Antibody Fv designs against a Tylenchina D-isomer specific 2-hydroxyacid dehydrogenase

The target was the D-isomer specific 2-hydroxyacid dehydrogenase NAD-binding domain-containing protein from Tylenchina, possibly a single domain of it: MTGNGIANSTIGILGLGRIGGTVAKLLEPFAPENIIYHNRKPKNECKYEYVSFEDLLSKSDYLIVCVDVSTINGILFDYNAFKKMKKSATFINISRGSIVNHDDLYKALSEGVIGAAGLDVTNPEPFPTDHPLFTLKNCIILPHIGSATVSTRKAMIKLSESNLINGLTGKPIIGPVL

The starting Fv, with its heavy chain (HC) and light chain (LC) each numbered sequentially: VH: QVQLVQSGAEVKKPGSSVKVSCKASGGSISKSFVSWVRQAPGQGLEWMGWILPINGQANYAQKFQGRVIITADESSNTAYMELNSLKSEDTAVYYCAKTMLFYRGGIPRPSPNILDIWGQGTMVTVSS VL: DIVLTQTPLSLPVSLGDQASISCRSSQSLLSSNGTNSLHWYLQKPGQSPKLLIYKASNRASGVPDRFSGSGSGTDFTLKISRVEAEDLGVYFCSQGYSMDSITFGAGTKLELK

Backbone model:
């Protein structure tokens, strides 16, 4: 039940802005095979590979959602979206919970449609404390996370401690002071 | 029915640490939260934090952040609370408590704040 | 932080009396799904706390029907219709509106006159 390691993996970032860029830099020392991203438009002079949303889903071993939800209406991640992801993929949402159908996520995780999830979903509303996601071994829900950068670091550390992400153990995570 | 049995009373010096165990029998605690609550002599109840044993995720009350470590060993059905840098005001009875687990259509639904089953308590005395 | 204020702090009774204990929250405890994250515990002398009422009005297993809980939002009440000797002790309300904090009221001591 250990997750795949970051080394030689594809990291997918949805929303490569200030937060997404910091996440990409945080993960570079772990030697991923590729860092790909999707925005509404490709960034000028970006060293990471721009891909379509569909390719982001299908190619990512670790999909990290960093979008500014003020530019997005409705659900981006429902059961159909999870079905397009790799069976072994780890889904990490440090954006708002409103873009994820959490019942569909529970179904996807419990059925093995995707491998694992890490969520920071307390902004702006408290996550339902009775949600069955809390009973899944392959899902971590972080109730107190300040900034999205801090959230990403804590989520990755916590997922590594629970063996959902292999490859963080024994390496320092270099970044802004928490 | 689940029963929680805690480790025995401890006498500690200021600056030291204590680790209290909470072993469950009669059912698994893995899908429930396990909280730690303390009660100083003659005082009320103070929540310290919880752990979700199935994945090892823990959360701590702000007052104890940095001093408390709550862990669980799912295979032994046991939760632990370690409190570091002890002070005389940490003298209290320490309780573990398992939260209520509901089922709806066969799907388990936890309750992080409904403390259903309590251990017997562990007296920790901090004195020079 | 959500503060719970219990009144009274001491409640002298005779056996057979009705008893009523109030718990007031500094913020609403009513979630969007219509449930209140307010719970009641009894701690008898020398014992661990025991769950009596959860989600404002639901009796825990084995709790006699002389115990009832009511209220919503910020104001909650625990009632005992006919106090028995086994009901003596300290009653605590608790809240857990978010999963990052559980707080308790200061307690109400139910004791014989």
């Amino acid at each position: 039940m250990t997750g795949n390691g970051i080394a030689n993996s594809t990291i997918g970032i949805l929303g490569l802005g200030r937060i997404g860029g910091t996440v990409a830099k945080l993960l570079e020392p772990f030697a991923p095979e590729n860092i790909i991203y999707h925005n509404r438009k490709p960034k000028n002079e970006c060293k990471y590979e721009y891909v379509s949303f569909e390719d982001l889903l299908s190619k990512s071993d670790y999909l990290i959602v960093c979008v500014d939800v003020s530019t997005i209406n409705g659900i981006l991640f429902d059961y159909n979206a999870f079905k397009k992801m790799k069976k072994s993929a780890t889904f990490i949402n440090i954006s708002r919970g409103s873009i994820v159908n959490h019942d569909d996520l529970y179904k996807a995780l419990s059925e093995g449609v995707i491998g694992a999830a890490g969520l920071d979903v307390t902004n702006p509303e408290p996550f339902p404390t009775d949600h069955p996601l809390f009973t899944l071994k392959n899902c971590i829900i972080l109730p107190h996370i300040g900034s999205a950068t801090v959230s990403t670091r804590k989520a990755m550390i916590k997922l590594s401690e629970s063996n959902l992400i292999n490859g963080l153990t024994g390496k320092p995570i270099i970044g802004p002071v928490l | 029915q689940v029963q929680l049995v805690q480790s025995g009373a401890e006498v500690k010096k200021p600056g030291s640490s204590v680790k209290v165990s909470c072993k469950a029998s009669g059912g698994s605690i893995s899908k429930s939260f396990v909280s730690w609550v303390r009660q100083a002599p003659g005082q009320g109840l103070e929540w310290m934090g919880w752990i979700l044993p199935i994945n090892g995720q823990a959360n701590y009350a702000q007052k104890f952040q940095g001093r408390v470590i709550i862990t669980a060993d799912e295979s032994s059905n046991t939760a632990y609370m370690e409190l570091n840098s002890l002070k005389s005001e940490d003298t209290a009875v320490y309780y573990c408590a398992k939260t209520m687990l509901f089922y709806r259509g066969g799907i388990p639904r936890p309750s992080p704040n409904i403390l259903d089953i309590w251990g017997q308590g562990t007296m920790v005395t901090v004195s020079s | 932080d959500i503060v719970l204020t219990q009144t009274p702090l001491s409640l002298p009774v005779s056996l057979g009396d009705q008893a009523s204990i109030s718990c007031r929250s500094s913020q609403s405890l009513l979630s969007s799904n219509g449930t209140n994250s307010l719970h009641w515990y009894l701690q008898k002398p020398g014992q661990s706390p025991k769950l009596l009422i959860y989600k404002a009005s639901n009796r825990a297993s084995g709790v006699p029907d002389r115990f009832s809980g009511s209220g919503s939002g910020t104001d909650f009440t625990l009632k005992i219709s006919r106090v028995e000797a086994e009901d003596l002790g300290v009653y605590f309300c608790s809240q857990g509106y978010s999963m990052d904090s559980i707080t308790f009221g200061a307690g109400t001591k139910l004791e014989l006159k």

All structures and binding outcomes here are computer predictions, not measurements.

The first mutant, HC L52W/G56F, was predicted to impair binding relative to the starting design. HC Leu52 had rested against target Phe134, while HC Gly56 only grazed target Lys158. The mutant could not be placed on the target with confidence, so its contacts were unknown. Two large rings in CDR-H2 may have crowded the loop, and losing glycine may have restricted its backbone. The starting design remained the baseline.

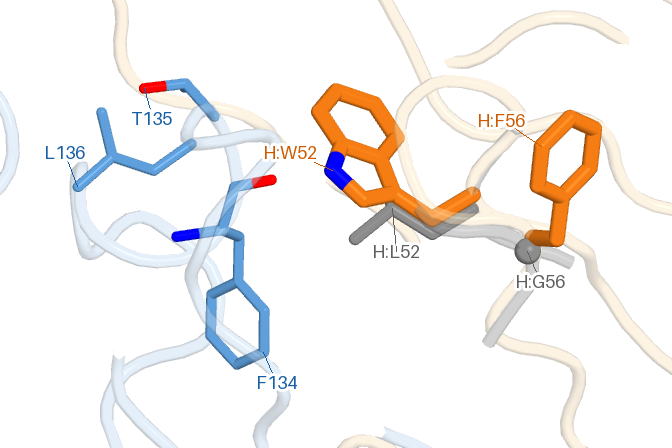
HC L52W/G56F, with old side chains in gray, new ones in orange, and target Phe134, Thr135 and Leu136 in blue. Only one of the repeated predictions is pictured each time, with dashes for its possible hydrogen bonds; the discussion ignores those that don't recur across predictions.

HC F33V/A58R was expected to hurt. HC Phe33 had packed against target Phe134, and HC Ala58 had made no consistent contact. No reliable pose emerged. Valine would cover much less of the target's ring than phenylalanine did, but the long, charged arginine could also have been responsible. The baseline was kept.

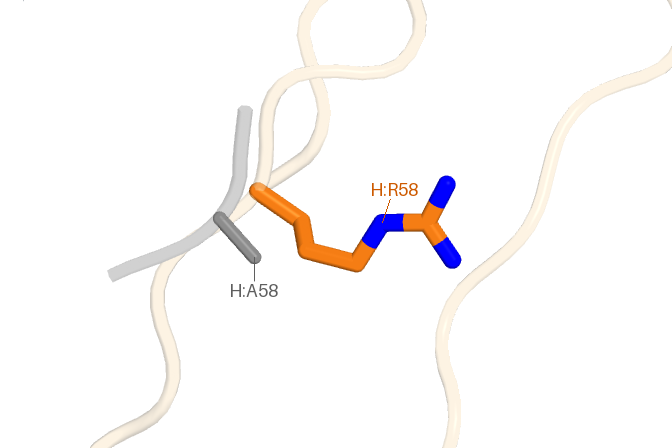
HC A58R, with no target residue near enough to be shown.

For HC Q57D/P112E, the prediction was impaired binding, and both changes were dropped. HC Gln57 had formed a hydrogen bond with the backbone of target Ile141, and HC Pro112 had lain against target Thr129. The mutant's placement was uncertain. Aspartate is shorter than glutamine and lacks its amide donor, so it may have been unable to keep that bond, while glutamate put a charge where a nonpolar ring had been.

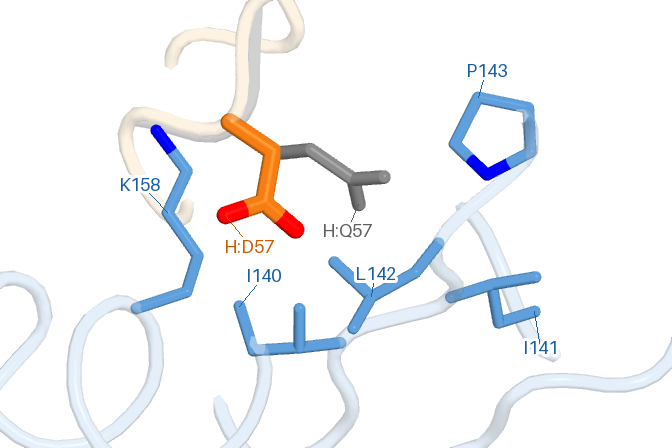
HC Q57D, overlaid on the baseline pose, near target Ile140, Ile141, Leu142, Pro143 and Lys158.

HC F33M/P110L was predicted to impair binding and was set aside. It altered both the HC Phe33 contact with target Phe134 and the seat of HC Pro110 against target Asp130, Phe134 and Thr135. With no dependable model of the complex, the cause could only be inferred: flexible methionine may have been a poor substitute for a flat ring, or leucine too bulky for the proline's place.

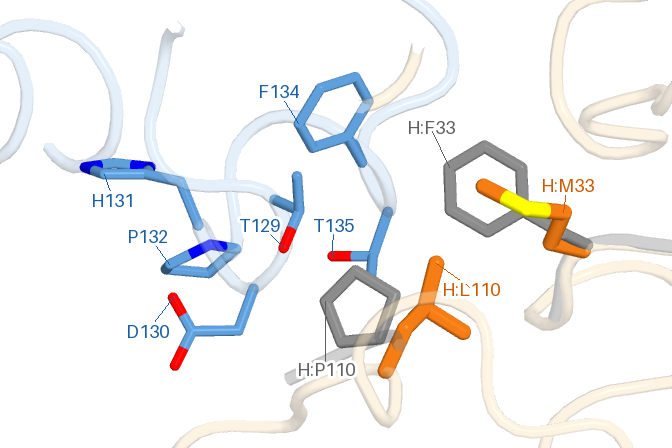
HC F33M/P110L, overlaid on the baseline pose, beside target Thr129, Asp130, His131, Pro132, Phe134 and Thr135.

HC F33Y/I107F was expected to hurt, leaving the baseline as it was. HC Ile107, in CDR-H3, had packed against target Tyr106 and Pro132, and the mutant had no trustworthy pose. Phenylalanine may have fitted that patch poorly, or tyrosine's hydroxyl may have been unwelcome near target Phe134. Every replacement of HC Phe33 had fared worse, though always alongside another change.

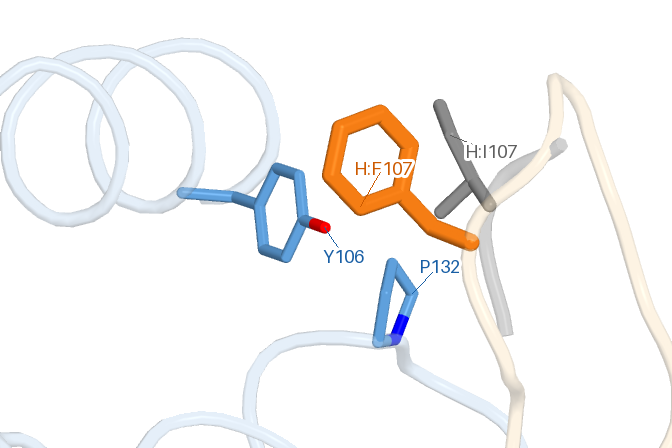
HC I107F, overlaid on the baseline pose, next to target Tyr106 and Pro132.

HC P112T/LC M99L was predicted to improve binding and became the baseline. HC Thr112 kept the proline's packing on target Thr129, added contact with target Phe134, and made a backbone-to-backbone hydrogen bond with Thr129. Unlike proline, threonine has a backbone NH to donate, which may have allowed this bond. LC Met99 had touched target Thr129 and Phe134, whereas Leu99 lay against Val121, Thr122, Phe134 and Ile141, a largely nonpolar group suited to leucine. The pose shifted, and target Asp130 traded its contact with HC Pro110 for packing with HC Arg109 and a salt bridge to LC Lys55. Either change could have supplied the gain.

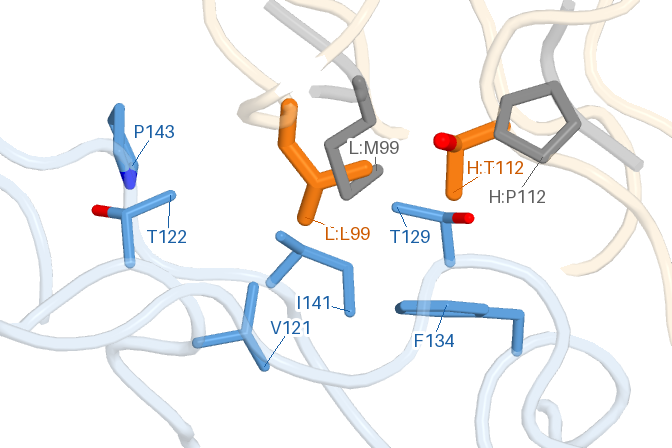
HC P112T/LC M99L among target Val121, Thr122, Thr129, Phe134, Ile141 and Pro143.

LC S98Q/L99W was expected to help greatly, and both changes were carried forward. LC Trp99 kept target Phe134 and Ile141, and exchanged Val121 and Thr122 for Leu142 and Pro143. Position 98 stayed peripheral: serine had grazed target Thr122, and glutamine brushed Glu125 and Pro126. The broad indole on a hydrophobic surface was the likelier source of the gain, although it was not tested alone. The pose moved again, bringing HC Asn59 onto target Pro143 and HC Pro110 onto Asp130 and His131. HC Leu52 drew back from target Phe134, and HC Arg109 from Asp130 and Pro132.

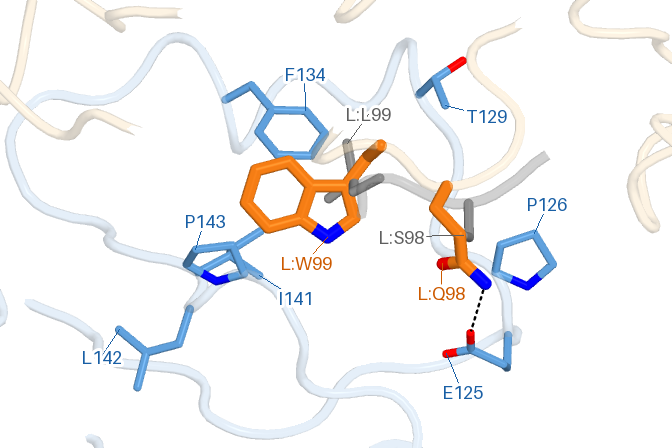
LC S98Q/L99W with target Glu125, Pro126, Thr129, Phe134, Ile141, Leu142 and Pro143.

HC Q57E/N113M was predicted to impair binding severely and was not kept. HC Asn113 had only skimmed target Thr129, but HC Gln57 still held its hydrogen bond to the backbone of target Ile141. The mutant yielded no convincing pose. Glutamate matches glutamine's length but cannot normally donate a side-chain hydrogen bond. Taken with the aspartate mutant, this suggested that the site preferred a neutral amide to an acid, though both mutants carried a second change.

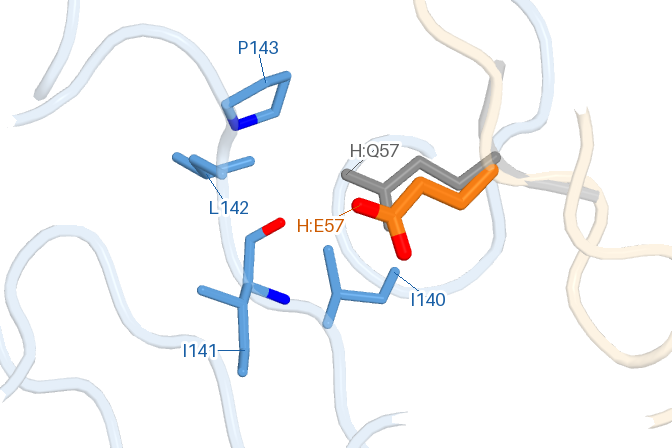
HC Q57E, overlaid on the baseline pose, alongside target Ile140, Ile141, Leu142 and Pro143.

Binding was predicted to improve with HC L52I/G105D, which became the new baseline. HC Ile52 made only glancing contact with target Phe134, just as leucine had by this stage, and neither glycine nor aspartate at HC 105 engaged the target consistently. Elsewhere, HC Ile54 lost its packing on target Leu136. The contacts did not explain the gain.

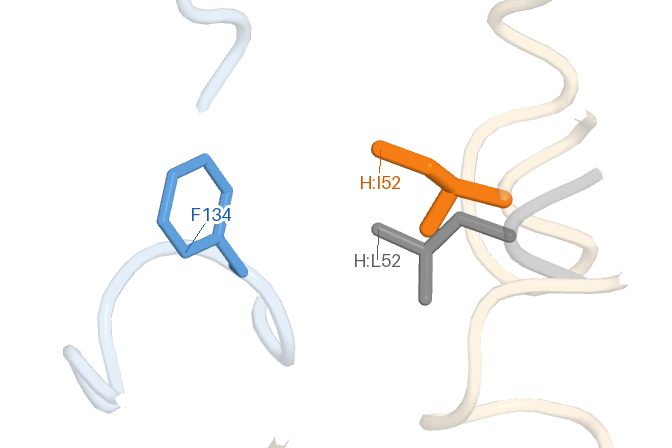
HC L52I near target Phe134.

HC P110Y/LC D100P was expected to hurt badly, so the baseline stood. HC Pro110 had nestled against target Asp130, His131, Pro132 and Thr135, and tyrosine retained only Thr135. LC Pro100 still packed on target Pro143 but lacked the aspartate's hydrogen bond to the backbone of His144. HC Lys31 and Pro108 also left target Thr135. HC Arg109 gained packing on target Pro132 and a hydrogen bond to the Asp130 backbone, and HC Asn113 bonded to Thr129, evidently without compensating. Both a poorly fitting ring and the lost polar anchor were plausible causes.

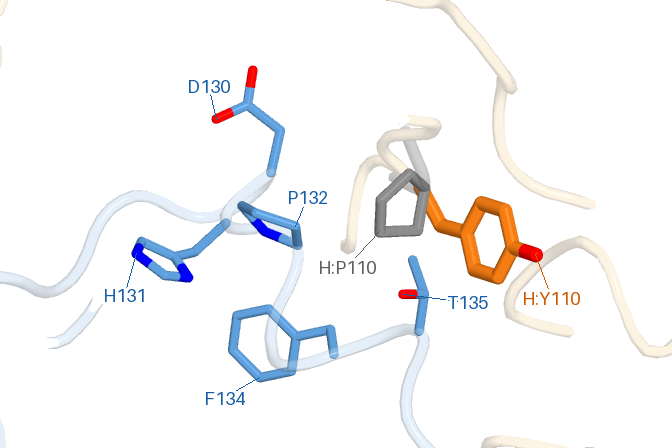
HC P110Y beside target Asp130, His131, Pro132, Phe134 and Thr135.

HC I54V/P110T was predicted to leave binding about the same and was not adopted. The shorter HC Val54 kept target Lys137 but no longer reached Thr135, and HC Thr110 only brushed target Thr129, Asp130 and Thr135. HC Pro108 lost its packing on target Thr135, and HC Thr112 its packing on Thr129. In return, Thr112 gained a hydrogen bond to the Thr129 backbone, while HC Arg109 bonded to the backbone of target Asp130 and packed on Pro132. These gains may have offset the losses. Beside the leucine and tyrosine mutants, the result suggested that HC 110 tolerated a small residue more readily than a large one.

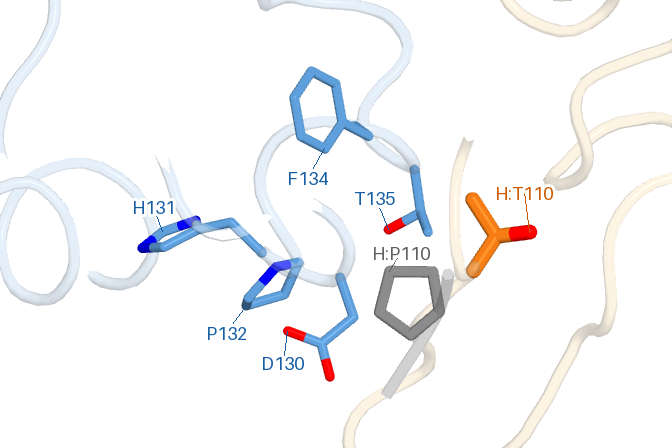
HC P110T beside target Asp130, His131, Pro132, Phe134 and Thr135.

LC S32G/Y97N was predicted to impair binding sharply and was discarded. LC Tyr97 had packed against target Pro126, and LC Ser32 had lightly touched Pro124. Neither replacement held a steady contact. Aromatic rings pack well against proline, and a small polar amide probably could not do the same job. LC Asp100 also lost its bond to the target His144 backbone, HC Asn59 left Pro143, and HC Pro110 left Pro132. New packing of HC Arg109 on target Pro132 and LC Trp99 on Val121 was apparently not enough.

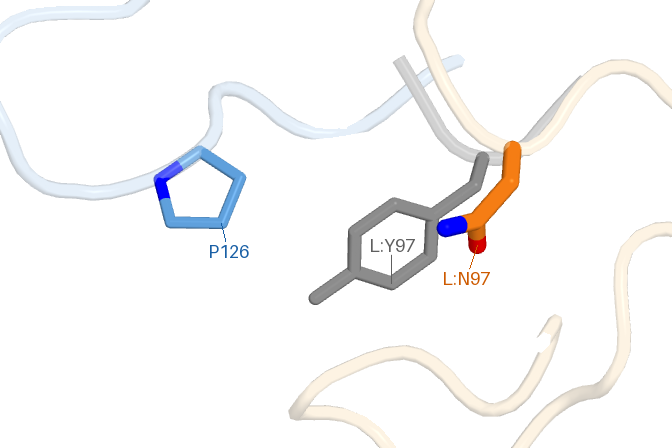
LC Y97N near target Pro126.

HC I107R/LC S31T was expected to hurt, and the baseline was retained. HC Arg107 lost the isoleucine's packing on target Tyr106 and Pro132, and neighboring HC Pro108 came off Thr135. LC Thr31 gave up the serine's faint contact with target Pro126. The decline came even though HC Arg109 gained a salt bridge to target Asp130 and a hydrogen bond to its backbone, and HC Pro110 reached Phe134. With the earlier phenylalanine mutant, this hinted that the Tyr106 patch suited a compact aliphatic side chain.

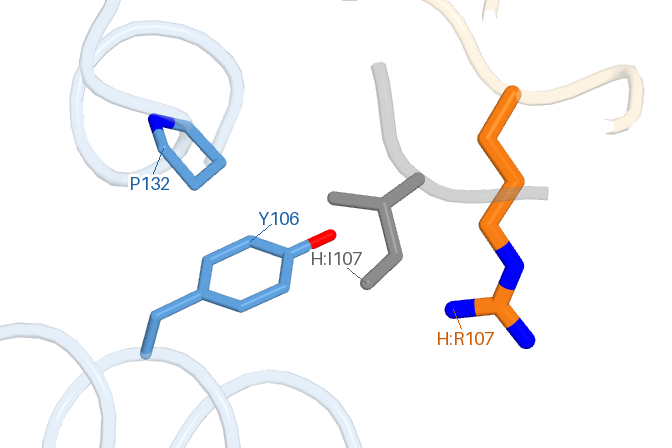
HC I107R near target Tyr106 and Pro132.

For HC R109S/LC Y97D, the prediction was a large impairment, and neither change was kept. HC Ser109 packed on target His131 and Pro132, where arginine had only grazed Asp130 and Pro132. LC Asp97, like asparagine before it, lost the tyrosine's contact with target Pro126. The pose shifted: HC Ile54, Gln57 and Phe102 gained packing on target Leu136, Ile141 and Asp130, respectively, while HC Lys31, Asn59 and Pro110 lost Thr135, Pro143 and Asp130. Removal of LC Tyr97 was common to both heavy losses, making it the main suspect.

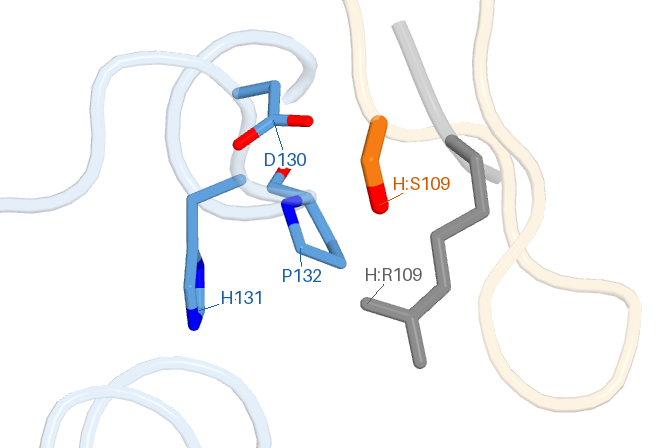
HC R109S beside target Asp130, His131 and Pro132.

HC K31Y/T112L was expected to hurt considerably and was dropped. HC Tyr31 packed on target Thr135 as lysine had, and HC Leu112 kept both the backbone hydrogen bond with target Thr129 and the packing on Thr129 and Phe134. Nearby, HC Pro110 lost target His131 and Pro132, while HC Arg109 gained Pro132. The larger leucine may have nudged CDR-H3 out of place, but the contacts at the changed positions did not account for so large a loss.

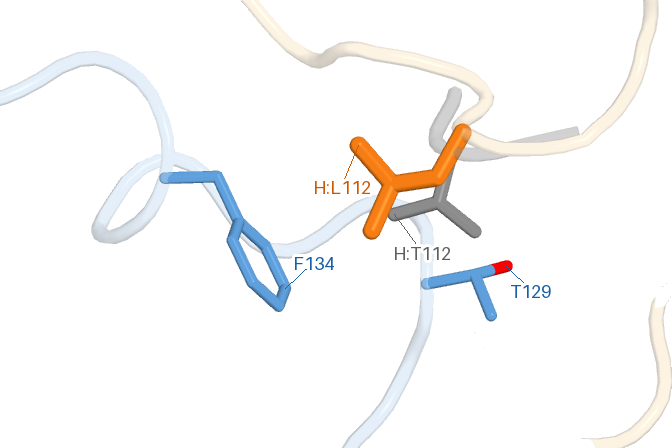
HC T112L against target Thr129 and Phe134.

The best design overall carried HC L52I/G105D/P112T and LC S98Q/M99W. It had a confidently modelled interface and was predicted to bind far better than the starting Fv.

Its sequence was: VH: QVQLVQSGAEVKKPGSSVKVSCKASGGSISKSFVSWVRQAPGQGLEWMGWIIPINGQANYAQKFQGRVIITADESSNTAYMELNSLKSEDTAVYYCAKTMLFYRDGIPRPSTNILDIWGQGTMVTVSS VL: DIVLTQTPLSLPVSLGDQASISCRSSQSLLSSNGTNSLHWYLQKPGQSPKLLIYKASNRASGVPDRFSGSGSGTDFTLKISRVEAEDLGVYFCSQGYQWDSITFGAGTKLELK

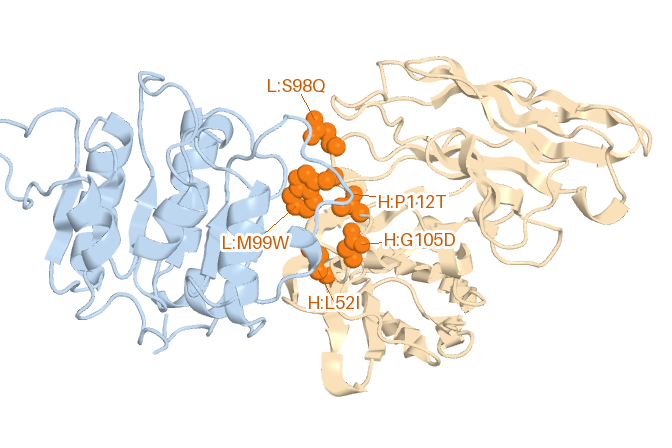
The final complex, with the target in pale blue, the binder in pale orange, and side chains that differ from the start as orange spheres.

On this target, the predictions favored hydrophobic packing around Phe134, bordered by hydrogen bonds to the target's backbone. The favored binder had tryptophan at LC 99 across target Phe134, Ile141, Leu142 and Pro143, phenylalanine at HC 33 against Phe134, and tyrosine at LC 97 on Pro126. In CDR-H3, the preferred residues were a compact aliphatic at HC 107 against target Tyr106 and Pro132, a small residue such as proline at HC 110, and threonine at HC 112 beside Thr129. HC Asn55, HC Gln57 and LC Asp100 supplied polar anchors to the backbones of target Cys139, Ile141 and His144, respectively.

The predictions disfavored acids at HC 57, small polar residues at LC 97, proline at LC 100, replacement of HC Phe33 or Ile107, and larger side chains at HC 52, 110 and 112. Extra bonds from HC Arg109 to target Asp130 never came with a predicted gain when packing was lost elsewhere. Because every mutant paired two changes, each of these preferences remained an inference.